Scientist: The target is peptidase S1 from Cyanophyceae, possibly just one domain of it: MRSLYGRLSILLLATLSATPVLSQGSNFDKLTLSLGFPQNSGLVAGYTGGSYSLSSIANKDDHGQACIGFGDETPDHIMVLEQDFSNLSVLVNTGGKDTTLVIQGPQGNSNQGNMRCGDDTGSSKDASVEDSSWQAGTYKIWVGSFEAGQQWDYTLTVRE

The starting minibinder is: ANISLRIVAKPFKKFFKRVLKKNNVTKNPKIIKRFIQTVNIRKLIRKATKEVIKYLRKKGIKITPTIRKTIKEYVRFLIKKEIKKLLNLLP

All structures and outcomes here are model predictions, not experimental findings.

What happens in the first step, with Glu73→Met and Lys80→Arg in the binder?

Colleague: The pair is predicted to strengthen binding and becomes the baseline. Met73 gives up the salt bridge to the target's Lys125 and finds no lasting partner. Arg80, like the lysine, lies against the target's Ile68 and Phe146 and pairs with Asp98. Its broader charged group may suit that acidic spot, but the mutations cannot be credited separately.

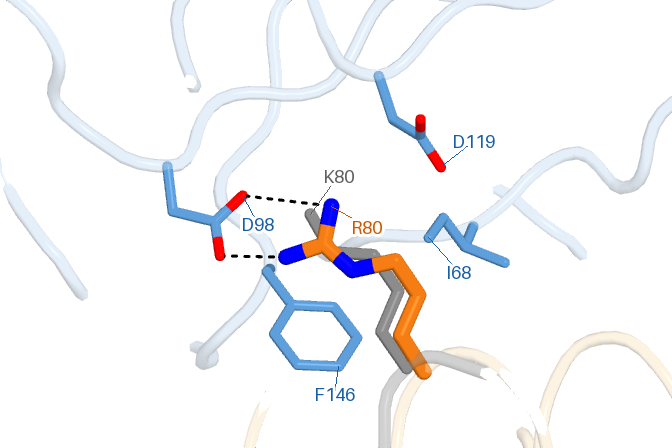
Lys80→Arg beside the target's Ile68, Asp98, Asp119 and Phe146, with the old side chain gray, the new one orange and target residues blue. In every panel, a dashed line is a polar contact in that particular model; only those that persist from model to model count as bonds in the text.

Scientist: What about Leu87→Asn with Leu90→Phe, near the binder's C-terminus?

Colleague: That variant is predicted to bind far worse. Leu87 rests on the target's Ser55, Asn59 and Ala66, which the polar asparagine only grazes. Phe90 preserves the leucine's packing on the target's Asn59 and backbone hydrogen bond to Lys60, so lost nonpolar packing at 87 is the likelier cause.

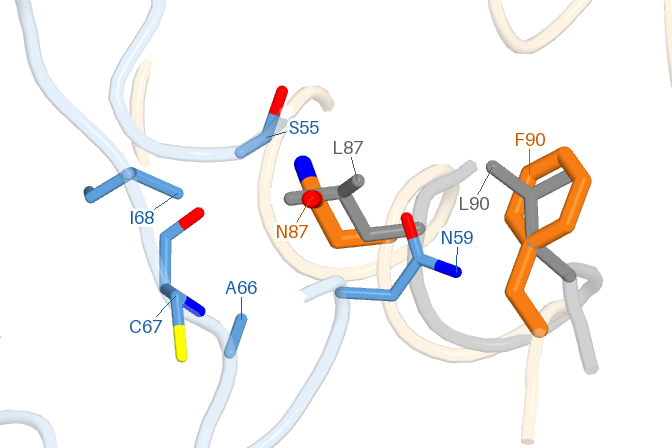
Leu87→Asn and Leu90→Phe near the target's Ser55, Asn59, Ala66, Cys67 and Ile68.

Scientist: And Gln37→Asp together with Ile41→Asp?

Colleague: They are far inferior by the score, and the binder has no reliable placement. In the baseline, Gln37 touches the target's Ser53 and hydrogen-bonds to Ser56, while Ile41 sits against its Phe70, Phe146 and Glu147. A carboxylate between aromatic rings and beside another acid is probably costly.

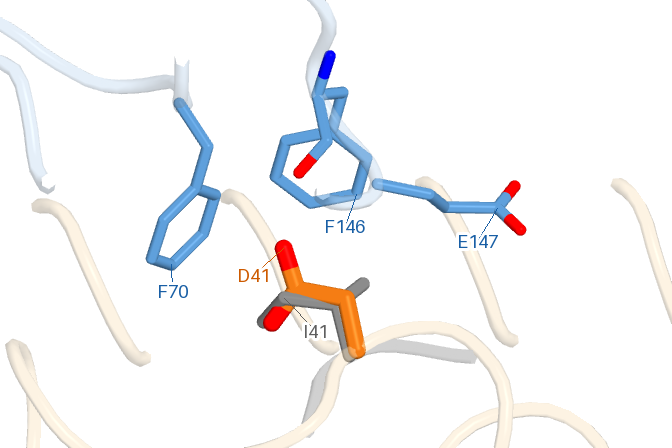
Ile41→Asp overlaid on the baseline pose, with the target's Phe70, Phe146 and Glu147.

Scientist: How do Ile79→Tyr and Pro91→Glu fare?

Colleague: Predicted binding weakens sharply. Tyr79 does pack against the target's Phe146, which the isoleucine only brushes, but Glu91 loses the proline's backbone hydrogen bond to the target's Asn59. The binder's Ile45 and Lys84 also come away from the target's Glu147 and Ile68, respectively, suggesting that a local gain comes with a poorer overall fit.

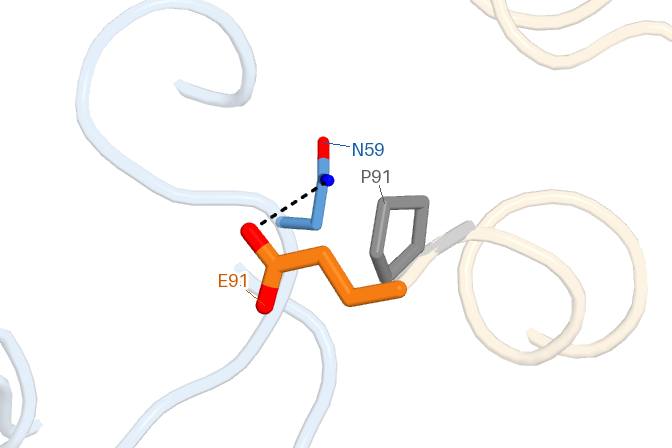
Pro91→Glu next to the target's Asn59.

Scientist: Suppose we take Ile36→Leu and Ile45→Tyr.

Colleague: The design is predicted to bind much worse, and its docking becomes uncertain. Ile36, in the binder's second helix, only skims the target's Ser53, Ser55 and Phe70. Ile45, in the third, leans on the target's Glu147. A bulky tyrosine might crowd that contact, though the leucine could contribute too.

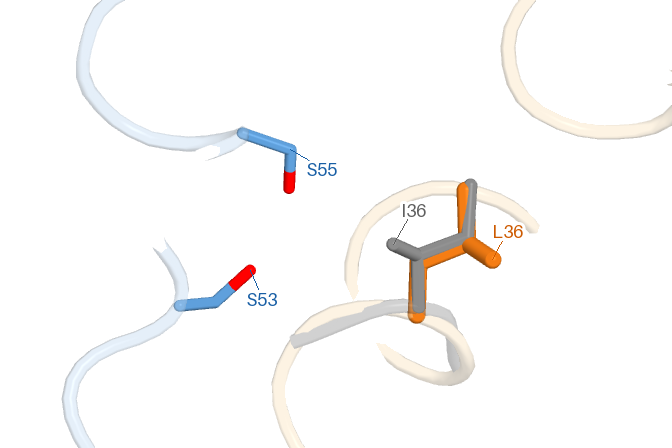
Ile36→Leu near the target's Ser53 and Ser55.

Scientist: What do Lys33→Arg and Val39→Ile do?

Colleague: They are predicted to weaken binding. Lys33 hydrogen-bonds to the target's Asn59 and the backbone of Ser55, whereas arginine makes neither bond, so matching the charge seems insufficient. Position 39 stays marginal to the target's Phe70. Elsewhere, the binder's Ile83 gains packing on the target's Phe146, while Ile41 slips off Phe70.

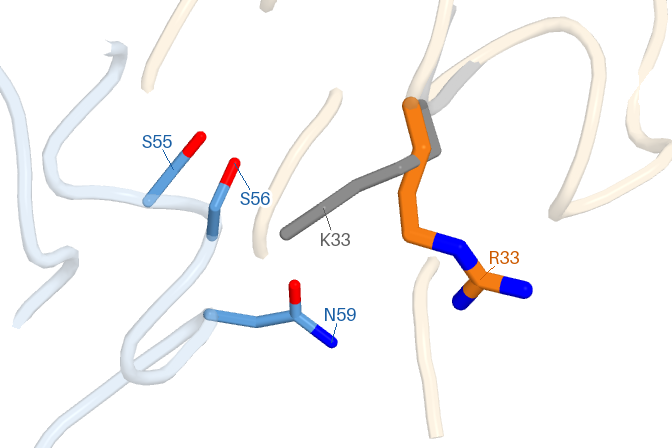
Lys33→Arg with the target's Ser55, Ser56 and Asn59.

Scientist: How about Ile45→Asn and Lys84→Asp?

Colleague: By the score this is greatly inferior, with no trustworthy pose. Lys84 lays its chain over the target's Ala66 and Ile68 and forms a salt bridge with Asp119. Aspartate is shorter and would presumably repel that partner. Asn45 also replaces the nonpolar side chain resting on the target's Glu147.

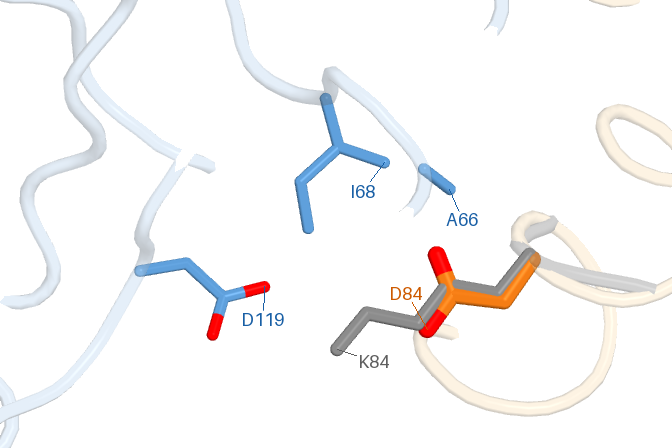
Lys84→Asp overlaid on the baseline pose, with the target's Ala66, Ile68 and Asp119.

Scientist: What comes of Ile36→Val and Gln37→Ile?

Colleague: This version is predicted to bind better, and both mutations enter the baseline. Val36 remains at the fringe of the interface. Ile37 keeps the packing on the target's Ser53 but cannot make glutamine's hydrogen bond to Ser56. That bond looks dispensable, though the contacts do not explain the gain.

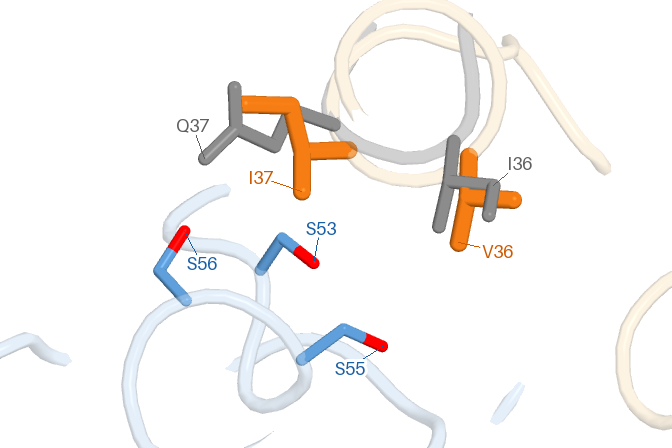
Gln37→Ile and Ile36→Val beside the target's Ser53, Ser55 and Ser56.

Scientist: And Arg80→Ala with Leu87→Phe, both in the fourth helix?

Colleague: A large loss of binding is predicted, and the binder's position is unresolved. In this baseline Arg80 bridges the target's Asp98 and Asp119 while covering Ile68 and Phe146; alanine has neither the charge nor the reach for that. Phenylalanine also adds bulk where Leu87 meets the target's Asn59 and Ala66.

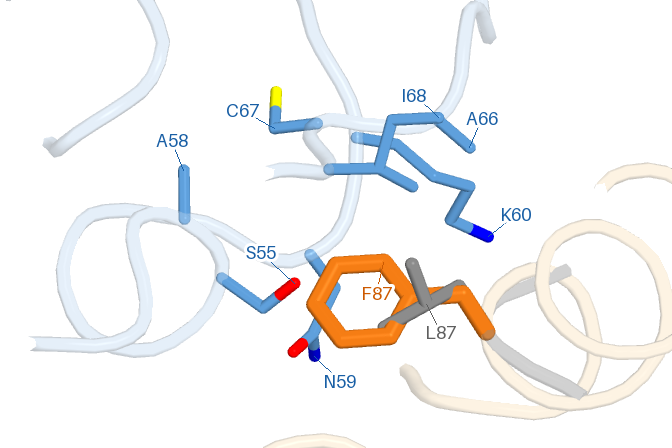
Leu87→Phe overlaid on the baseline pose, with target residues including Ser55, Asn59, Ala66 and Ile68.

Scientist: What is the result of Ile41→Thr and Ile83→Met?

Colleague: It is inferior by the score. Thr41 still meets the target's Phe70, but trades packing on Phe146 and Glu147 for hydrogen bonds to the backbone of Phe146 and Ala148. Met83 loses a faint contact with the target's Ile68, while the binder's Arg42 gains packing on Gln150. The new polar bonds may not repay the lost nonpolar cover.

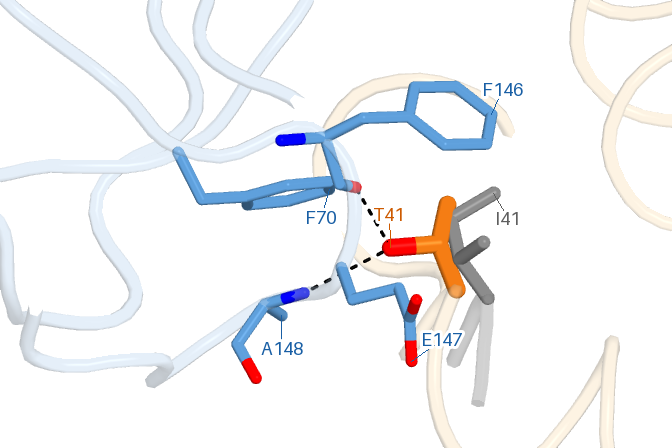
Ile41→Thr among the target's Phe70, Phe146, Glu147 and Ala148.

Scientist: Where do Ile79→Lys and Pro91→Asp lead?

Colleague: To much weaker predicted binding, without a dependable docking. Ile79 has only a glancing contact with the target's Phe146, and Pro91 bonds to its Asn59 through the backbone, so the contacts explain little. Proline's rigidity may help hold the binder's tail in place.

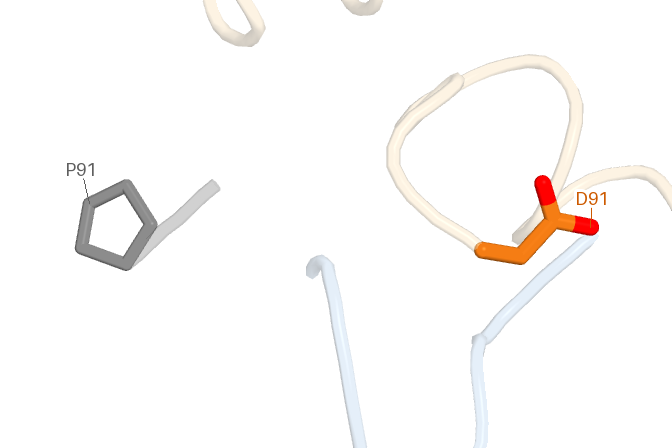
Pro91→Asp overlaid on the baseline pose, with no target residue near enough to draw.

Scientist: What about Ile79→Asn with Leu90→Phe?

Colleague: The pair is predicted to bind far worse, with no convincing pose. Leu90 normally contacts the target's Asn59 and Lys60, and phenylalanine preserves those contacts in the earlier step. Asparagine favors helices less than isoleucine and might unsettle the binder at 79, but neither mutation is isolated.

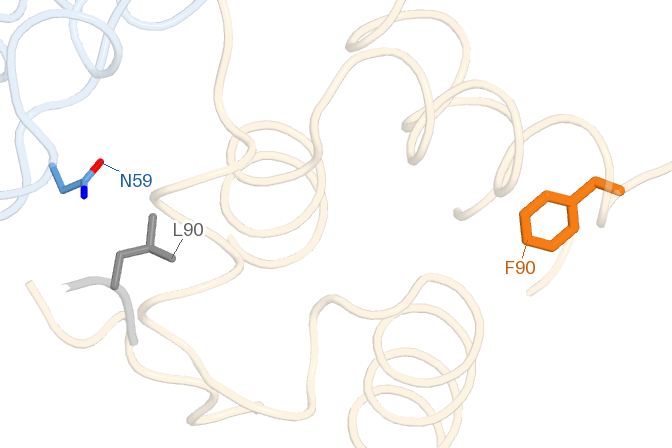
Leu90→Phe overlaid on the baseline pose, near the target's Asn59.

Scientist: And Arg76→Lys with Leu87→Phe?

Colleague: They are predicted to weaken binding. Lys76 keeps the salt bridge to the target's Glu147 and avoids arginine's closeness to the like-charged Lys125. Phe87 extends its packing to the target's Ser55 and Ile68, and the binder's Lys33 and Arg42 gain contacts. However, the binder's Lys84 loses its packing on Ala66 and Ile68, perhaps displaced by the ring.

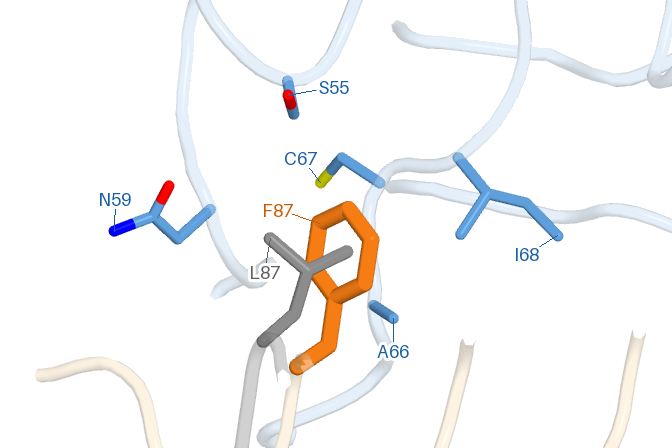
Leu87→Phe against the target's Ser55, Asn59, Ala66, Cys67 and Ile68.

Scientist: How do Ile41→Leu and Arg80→His turn out?

Colleague: The score rates them far inferior, and no binding arrangement is credible. Histidine is shorter than arginine and mostly neutral, so it probably cannot span the target's Asp98 and Asp119. Leucine stays nonpolar, but its different branching could alter the fit against the target's Phe70 and Phe146.

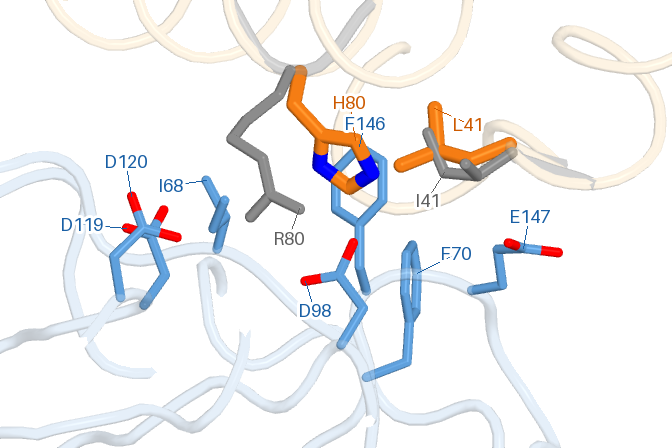
Arg80→His and Ile41→Leu overlaid on the baseline pose, with target residues including Phe70, Asp98, Asp119 and Phe146.

Scientist: What happens with Ile41→Pro and Met73→Glu?

Colleague: This design is predicted to bind better and becomes the baseline. Glu73 restores the salt bridge to the target's Lys125. Pro41 retains packing on the target's Phe70 and Phe146 but leaves Glu147, which the binder's Arg42 now packs against. The binder's Asn40 gains packing and a backbone hydrogen bond at the target's Ala148. Proline often suits the start of a helix, as here, though either mutation could drive the gain.

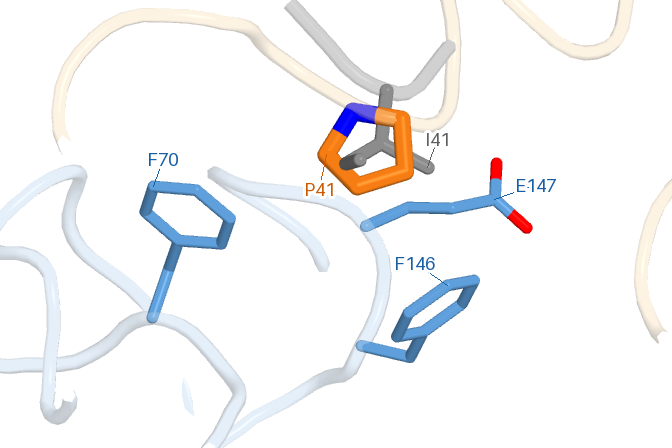
Ile41→Pro with the target's Phe70, Phe146 and Glu147.

Scientist: And Arg42→Glu with Ile79→Glu?

Colleague: Binding is predicted to be far weaker, and the pose is in doubt. Arg42 lies against the target's Glu147, so reversing its charge likely causes repulsion. Glu79 puts another acid where isoleucine grazes the target's Phe146.

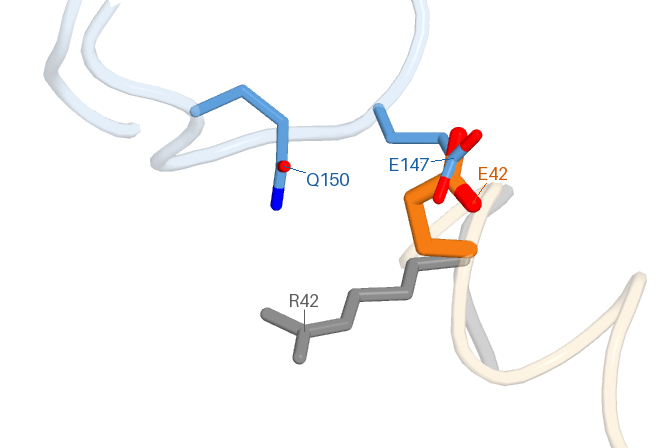
Arg42→Glu overlaid on the baseline pose, with the target's Glu147 and Gln150.

Scientist: Which design is best overall?

Colleague: The baseline carrying Ile36→Val, Gln37→Ile, Ile41→Pro and Lys80→Arg, with Glu73 restored. It is predicted to bind far better than the start, and its modelled interface is confident. Its sequence is: ANISLRIVAKPFKKFFKRVLKKNNVTKNPKIIKRFVITVNPRKLIRKATKEVIKYLRKKGIKITPTIRKTIKEYVRFLIRKEIKKLLNLLP

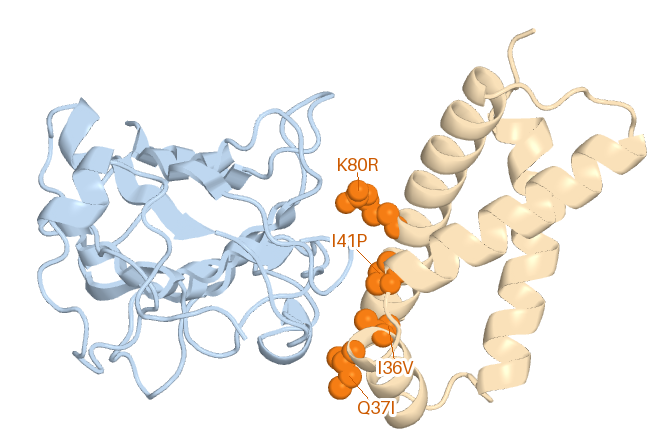
The final complex, with the target pale blue, the binder pale orange and side chains that differ from the start as orange spheres.

Scientist: So what does this target want from a binder?

Colleague: The predictions favor long, positive side chains facing its acids: Arg80 for the target's Asp98 and Asp119, Lys84 for Asp119, and Arg76 and Arg42 beside Glu147. The binder's Glu73 complements the target's Lys125.

They also favor compact nonpolar packing: Pro41 on the target's Phe70 and Phe146, Ile83 on Phe146, Ile45 on Glu147, Ile37 on Ser53 and Ser55, and Leu87 on Asn59 and Ala66. The binder's Lys33, Asn40, Leu90 and Pro91 add hydrogen bonds around that patch.

They disfavor acids at binder positions 41, 42, 84 and 91, shorter residues at 80, asparagine or phenylalanine at 87, and replacing Ile79 with polar or charged residues. Every step pairs two mutations, so these preferences remain inferences about the individual positions.